# Reshaping an antibody interface with uroporphyrin-III C-methyltransferase

The starting design was an antibody Fv set against the surface loops of uroporphyrin-III C-methyltransferase from Alphaproteobacteria.

Target sequence: MARFPLIVARVYDPPESMVGAHLLVDRLWPRGISKARLRPDDWPKEVTPSTALRQWLHADPGRWPEFRERYEAELAANPAAVERCLDWCRKGPVTLLTAAHDRDHNHAVVLRDWLDARL

Starting design: VH: EVQLVQSGAEVKKPGESLKISCKGSGYTFTSYWIGWVRQMPGKGLEWMGDIETKELYITYSEKFKVQVTISADKSISTAYLQWSSLKASDTAMYYCARQEDGYDDSPASDGEYWGQGTLVTVSS VL: DIVMTQTPLSLSVTPGQPASISCRSSQSLLNSYGDNVLHWYLQKPGQSPQLLIYKASNRASGVPDRFSGSGSGTDFTLKISRVEAEDVGVYYCSQFHDNTYTFGQGTKVEIK

Backbone model:
Amino acid sequence: MARFPLIVARVYDPPESMVGAHLLVDRLWPRGISKARLRPDDWPKEVTPSTALRQWLHADPGRWPEFRERYEAELAANPAAVERCLDWCRKGPVTLLTAAHDRDHNHAVVLRDWLDARL
Amino acid sequence: EVQLVQSGAEVKKPGESLKISCKGSGYTFTSYWIGWVRQMPGKGLEWMGDIETKELYITYSEKFKVQVTISADKSISTAYLQWSSLKASDTAMYYCARQEDGYDDSPASDGEYWGQGTLVTVSS
Amino acid sequence: DIVMTQTPLSLSVTPGQPASISCRSSQSLLNSYGDNVLHWYLQKPGQSPQLLIYKASNRASGVPDRFSGSGSGTDFTLKISRVEAEDVGVYYCSQFHDNTYTFGQGTKVEIK
């Protein structure tokens, strides 16, 4: 069965680096970008880390390894929100969009890996 | 120590070009945005725009969108504000300020650090 | 755009007395995390603005506890419990919402 690309990009990246459906996977709207310009195909807020978990990591980025485990537990407990993202991934290529500064240590990377393992 | 150091005062004539600078030190420049704020003589503060310094994404106030160019050179930790053709109405103090990276509702450290200001005087 | 309205625009205070400045926004500044994204700045004569209060009620580093912020939604207040000579200047509220930074008109505080 052919599998479509699933990538992570920053909302500030050039649009030509993005593929397929654009899913904004931040709970809040990104700084500095208008809704008319970004126009995500979906904004699945329910799949994003809880407010408490996001704030906990923001207070100490050294918590990244534990953040990953805690967010994976949140994803495991919210199959409906995960399925919403999987439905997009089954239809074609998907770009997960985030404003997160650290390209390697952010929730969108965890979500990508989670979705990828279930496709 | 975090510092934002701006270029010195400028006296210009209408129609001349100008580029003023804001150099950040004491922190990782690409981890924060730099915003520009105008203060006309005897007036309040006006946001002009800001720049995300890692990917160089720029947001302009609609008022200033066609009047100025914001840019940065991250290799020397410096942001710029530039006019192609100054007007007498551009006479003002211009500040840079460090703004927090992230989302439209999370600027907890926005404006914690400001440059000293650059006075631009445009007169015939 | 969100309009920020400060009152009063000028305030003359006897040293040691309290002062209160109001800021009203045309739209709610409360976000989905429950934070009011409103900041207060002081610009002393001849100086750059300095951050006093962030997210409506949190004092910035080094700001004396005589400064306090309160309010939610559309109505916000900055209070100075006892005004000192060093508190003279222009106070601004600000917001960042919907990709736009907006400042209030400023409130000039003087000692009489």

Residues are numbered sequentially along each chain, without an antibody scheme. Heavy-chain W33, CDR-H3 and CDR-L3 gathered around the target's R31–I33 loop. CDR-H2 faced target R10, Y12 and R103, while CDR-L1 lay against target R27 and L28. All structures and binding effects described here were computed, and only experiments could confirm them.

## 1. Heavy-chain G102Q and Y103F

Pairing G102Q with Y103F lowered predicted affinity. In the parent, the best design so far, the glycine made a backbone hydrogen bond with target R31, and the tyrosine rested against target D26, L28 and A99. The variant could not be placed reliably; perhaps the loop needed glycine's flexibility.

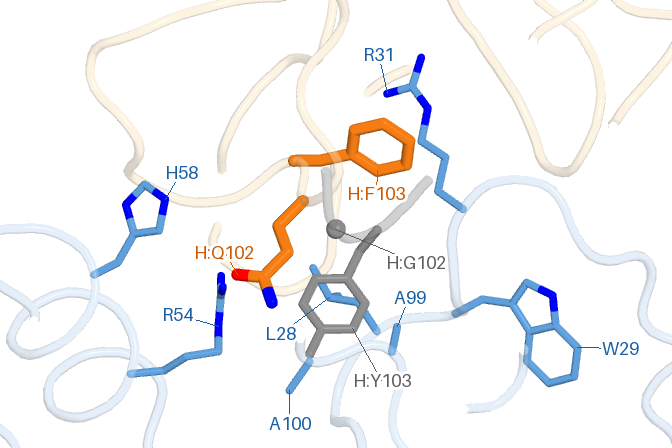
Heavy-chain G102Q and Y103F overlaid on the parent's pose near target L28, R31 and A99, with old side chains gray, new ones orange and target residues blue. Here and below, any dashes link polar atoms that lie close in one sampled model; a bond that most other predictions lack is treated as absent in the text.

## 2. Heavy-chain E55M and light-chain N99M

The modelled interface deteriorated with heavy-chain E55M and light-chain N99M. The glutamate had formed a salt bridge with target R103, and the asparagine a hydrogen bond to the backbone of target I33. Methionine offers neither charge nor an amide, although an uncertain pose left the cause open.

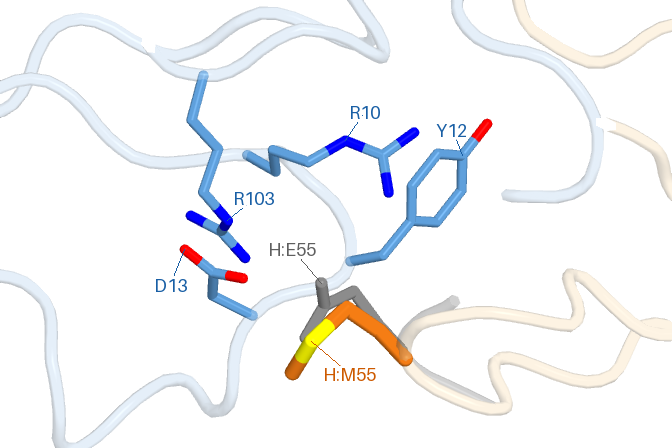
Heavy-chain E55M overlaid on the parent's pose beside target Y12, D13 and R103.

## 3. Heavy-chain W33L and Y57W

With W33L and Y57W, predicted affinity was far lower. Both original rings lay against target Y12, and the tyrosine also hydrogen-bonded to target R37. No dependable pose emerged. Shrinking one side chain while enlarging the other may have spoiled their shared packing.

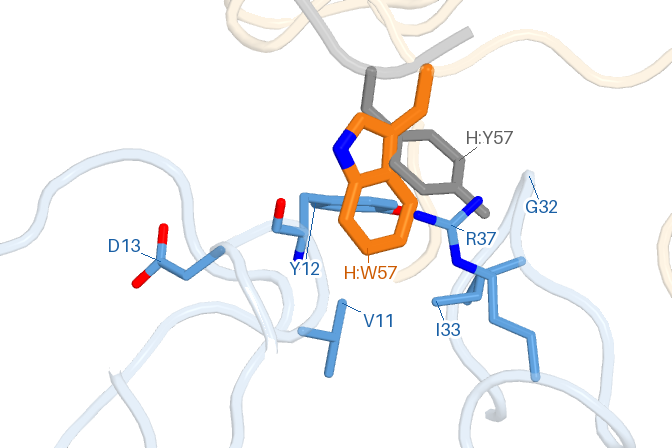
Heavy-chain Y57W near target Y12, I33 and R37.

## 4. Heavy-chain E52W and G102E

E52W and G102E made the modelled interface deteriorate sharply. The first removed the acid paired with target R10; the second added a side chain where the binder's backbone met target R31. Either could have been costly, and the variant's placement remained unresolved.

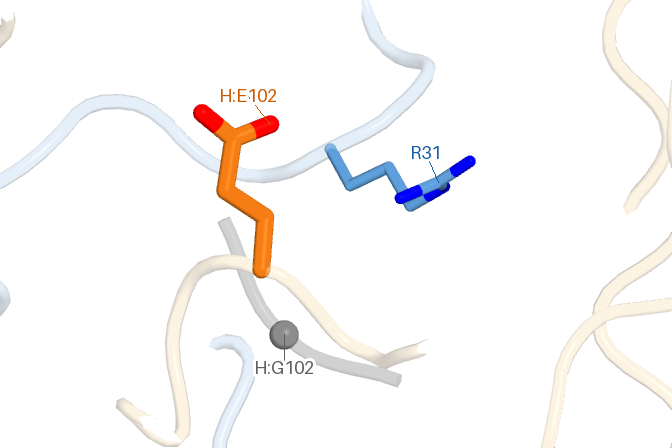
Heavy-chain G102E overlaid on the parent's pose at target R31.

## 5. Heavy-chain S31N and Y103N

S31N with Y103N left predicted affinity about the same, and the parent was retained. Heavy-chain N31 made fuller contact with target H101. Heavy-chain N103 gave up target D26 but reached P30 and hydrogen-bonded to the L28 backbone, suggesting that other contacts could compensate for the ring.

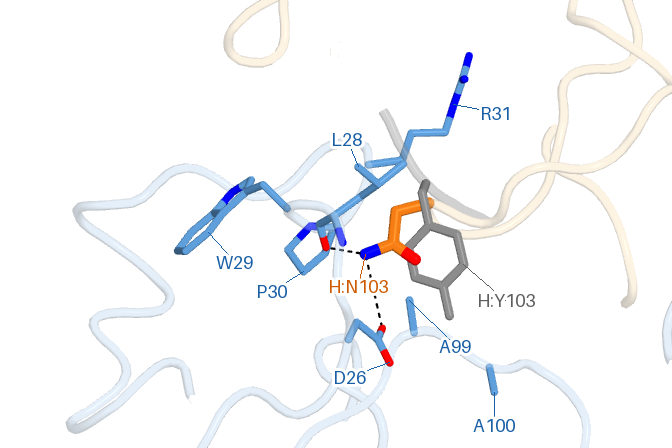
Heavy-chain Y103N among target D26, L28, P30 and A99.

## 6. Heavy-chain E55H and D101N

Predicted affinity was lower after E55H and D101N. These mutations removed the acids that had paired with target R103 and R10, respectively. Losing negative charge beside these arginines was a plausible cause, but there was no trustworthy pose to check it against.

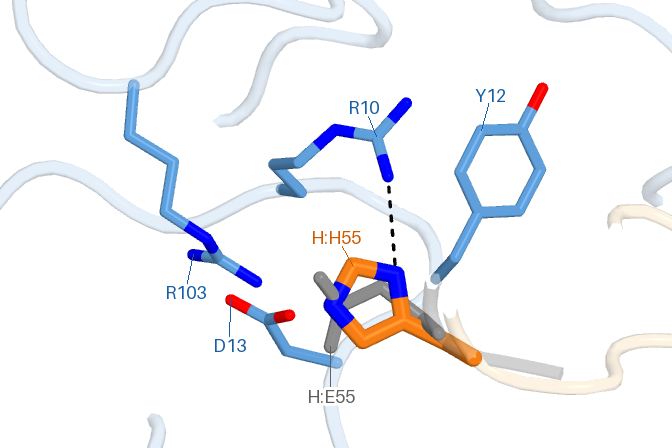
Heavy-chain E55H beside target R10, Y12, D13 and R103.

## 7. Heavy-chain E55D and Y57M

Combining E55D with Y57M gave lower predicted affinity. Aspartate kept the charge but offered less reach toward target R103, while methionine lacked the ring and hydroxyl that had met target Y12 and R37. The geometry was uncertain, but preserving charge was evidently insufficient in this pair.

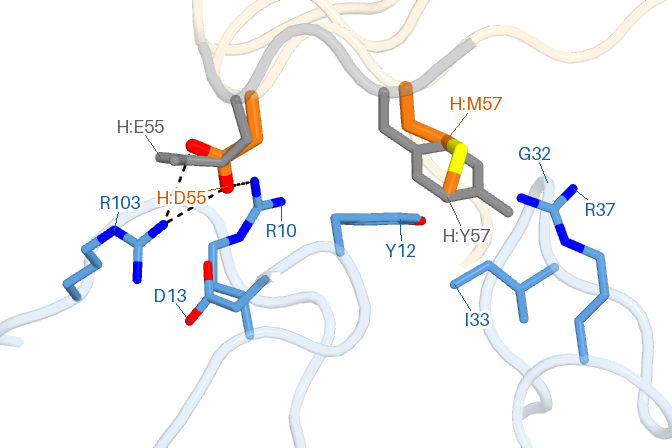
Heavy-chain E55D and Y57M near target Y12, R37 and R103.

## 8. Heavy-chain E55W and Y57E

The variant carrying E55W and Y57E had much lower predicted affinity and no well-defined pose. An acid and an aromatic had effectively traded places. That probably sacrificed both the salt bridge to target R103 and the tyrosine's packing against target Y12 and I33.

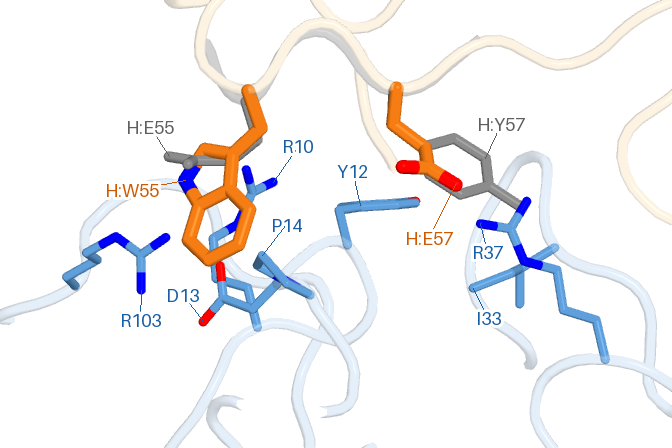
Heavy-chain E55W and Y57E overlaid on the parent's pose near target Y12, I33, R37 and R103.

## 9. Heavy-chain W33E and light-chain N99T

With heavy-chain W33E and light-chain N99T, the modelled interface deteriorated severely. The tryptophan had covered target Y12, R31 and G32, a broad surface that glutamate would struggle to match. Threonine may also have missed the asparagine's bond to target I33, though the new contacts could not be established.

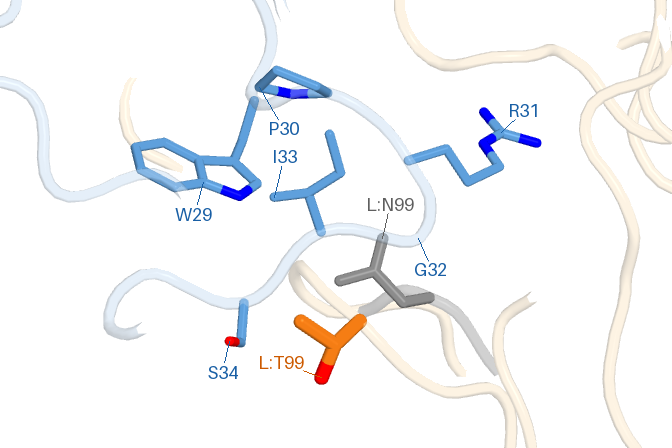
Light-chain N99T beside target G32, I33 and S34.

## 10. Heavy-chain K54Q and light-chain N99I

Heavy-chain K54Q and light-chain N99I raised predicted affinity, and this variant became the parent. Glutamine kept the hydrogen bond to the backbone of target H101 and added packing there. Isoleucine lost the bond to target I33 but extended contact along G32 and I33 to S34. The added packing, or less positive charge near an arginine-rich surface, may have outweighed the accompanying loss of the salt bridge between heavy-chain D101 and target R10.

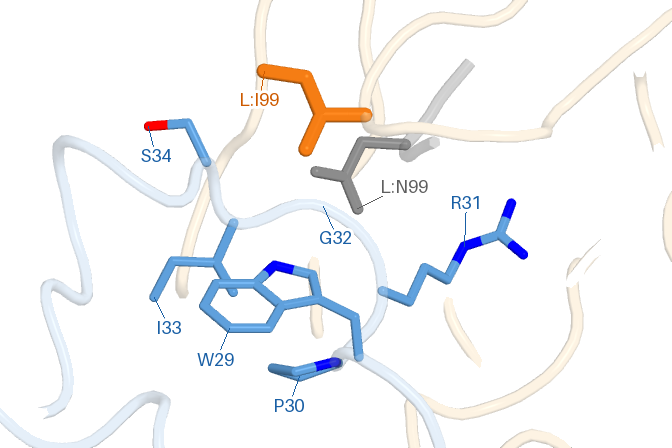
Light-chain N99I alongside target G32, I33 and S34.

## 11. Heavy-chain S109P and light-chain Y33Q

The modelled interface improved with heavy-chain S109P and light-chain Y33Q, and both were carried forward. The new glutamine still touched target L28 but lost the tyrosine's contacts with R27 and R54. Elsewhere, heavy-chain Q54 gained a hydrogen bond to target H101. Neither serine nor proline consistently touched the target, so contacts at the mutated sites did not explain the gain; proline may have stiffened CDR-H3.

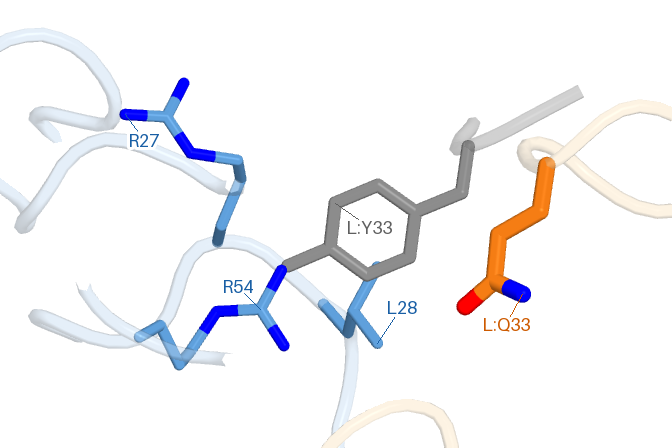
Light-chain Y33Q near target R27, L28 and R54.

## 12. Heavy-chain E100W and P107A

E100W and P107A gave higher predicted affinity and a new parent. Where glutamate had only grazed target R31, tryptophan lay against both L28 and R31, plausibly because a broad ring suits leucine and arginine side chains. Alanine just brushed target H58.

The backbones of heavy-chain S31 and D101 gained hydrogen bonds to target H101, as did that of heavy-chain G102 to target R31. Meanwhile, heavy-chain Q54 lost its extra bond, and heavy-chain W33 lost contact with target G32.

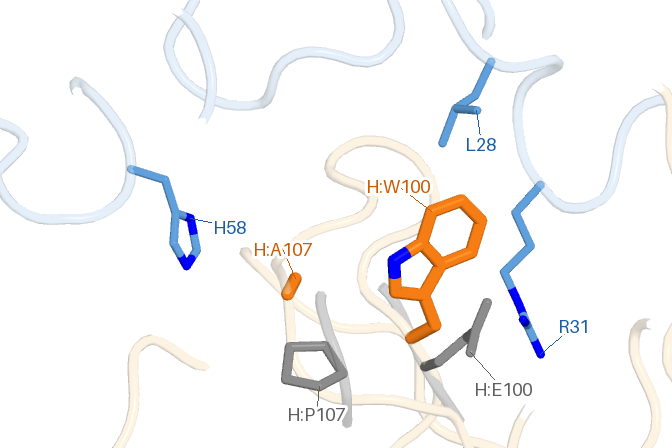
Heavy-chain E100W and P107A with target L28, R31 and H58.

## 13. Heavy-chain Q54K and light-chain Q33Y

The reversions heavy-chain Q54K and light-chain Q33Y lowered predicted affinity, so both glutamines stayed. Contacts with target H101 and L28 were unchanged and offered no explanation. At least one glutamine apparently mattered, but the paired mutations could not show which.

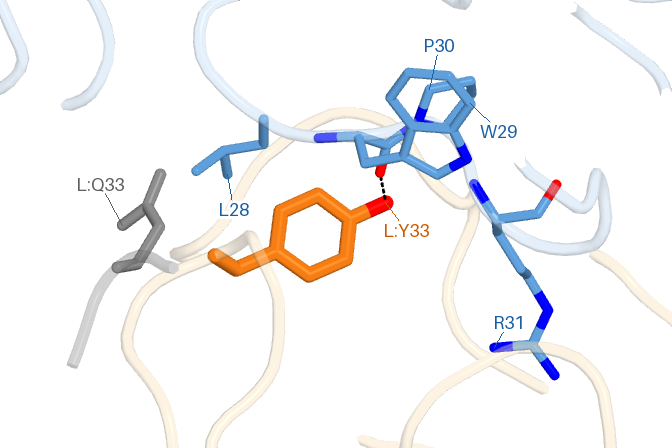
Light-chain Q33Y near target L28 and P30, with the parent overlaid on the variant's pose.

## 14. Heavy-chain S31H and Y57E

Predicted affinity fell steeply with S31H and Y57E. The serine's backbone had bonded to target H101, while the tyrosine lay against target Y12, I33 and R37 and hydrogen-bonded to G32 and R37. No reliable pose resulted. Losing so well-connected a tyrosine seemed the likelier cause, consistent with variant 8.

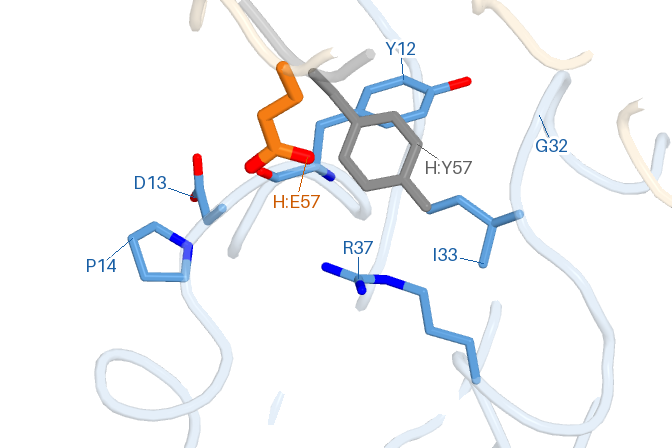
Heavy-chain Y57E overlaid on the parent's pose among target Y12, G32, I33 and R37.

## 15. Light-chain S32T and I99H

S32T and I99H left predicted affinity essentially unchanged and were not kept. Threonine only skimmed target R27, L28, W43 and K45, while histidine held target G32 and S34 but lost I33. New contacts from heavy-chain Q54 to target H101 and from light-chain Q33 to target R27 may have compensated.

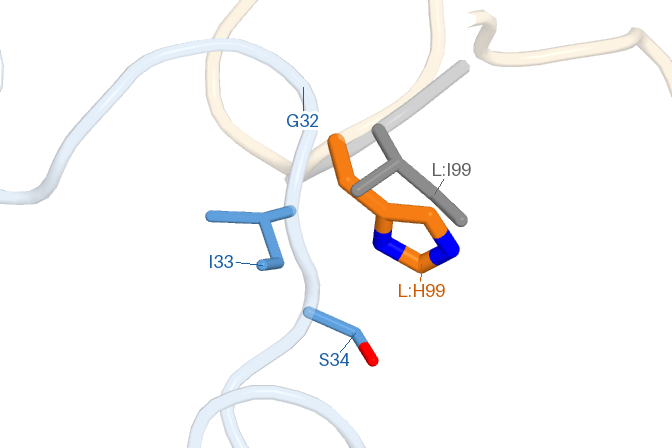
Light-chain I99H beside target G32, I33 and S34.

## 16. Heavy-chain W33R and E55Q

With W33R and E55Q, the modelled interface deteriorated and the antibody shifted. Arginine stayed against target R31 but replaced packing on Y12 with a hydrogen bond. Glutamine exchanged the parent's salt bridges to target R10 and R103 for a hydrogen bond to R10. The damage seemed to spread: heavy-chain T30 and S31 lost their bonds to target H101, and heavy-chain W100 left target L28.

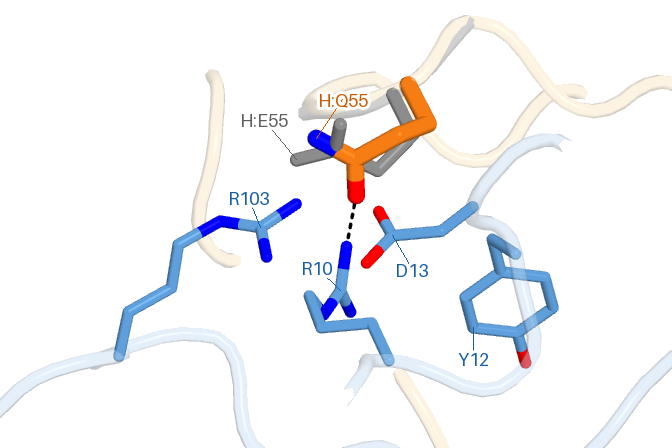
Heavy-chain E55Q near target R10, Y12, D13 and R103.

## The final design

Variant 12 was the best overall, with far higher predicted affinity than the start. It carried heavy-chain K54Q, E100W, P107A and S109P, together with light-chain Y33Q and N99I.

Final sequence: VH: EVQLVQSGAEVKKPGESLKISCKGSGYTFTSYWIGWVRQMPGKGLEWMGDIETQELYITYSEKFKVQVTISADKSISTAYLQWSSLKASDTAMYYCARQWDGYDDSAAPDGEYWGQGTLVTVSS VL: DIVMTQTPLSLSVTPGQPASISCRSSQSLLNSQGDNVLHWYLQKPGQSPQLLIYKASNRASGVPDRFSGSGSGTDFTLKISRVEAEDVGVYYCSQFHDITYTFGQGTKVEIK

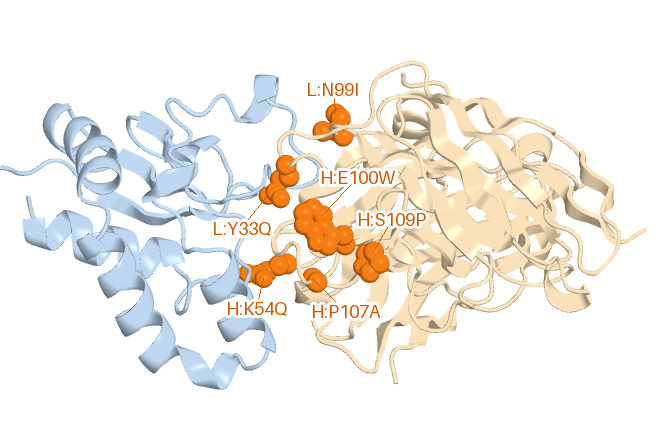
The whole final complex, with the target pale blue, the binder pale orange and side chains that differ from the start as orange spheres.

## What this target wants from a binder

The predictions favored enclosing target R31 with aromatics and acids. Heavy-chain W33 and W100 and light-chain F96 supplied the rings, heavy-chain D50 and D110 the salt bridges, and heavy-chain G102 a backbone hydrogen bond. Around target Y12, they favored heavy-chain W33 and Y57, with heavy-chain E52 and E55 engaging target R10 and the latter also reaching R103.

Glutamines were preferred as a pair at heavy-chain 54 and light-chain 33, facing target H101 and L28. Other sites appeared more permissive: light-chain 99 accommodated isoleucine or histidine, and heavy-chain 103 tolerated asparagine in an early variant.

The predictions argued against replacing heavy-chain W33, E55, Y57 or G102 and, on thinner evidence, E52. Because mutations always came in pairs, these individual assignments remain inferences. The favored pattern kept those rings, acids and the glycine intact while adding packing along target L28 to S34.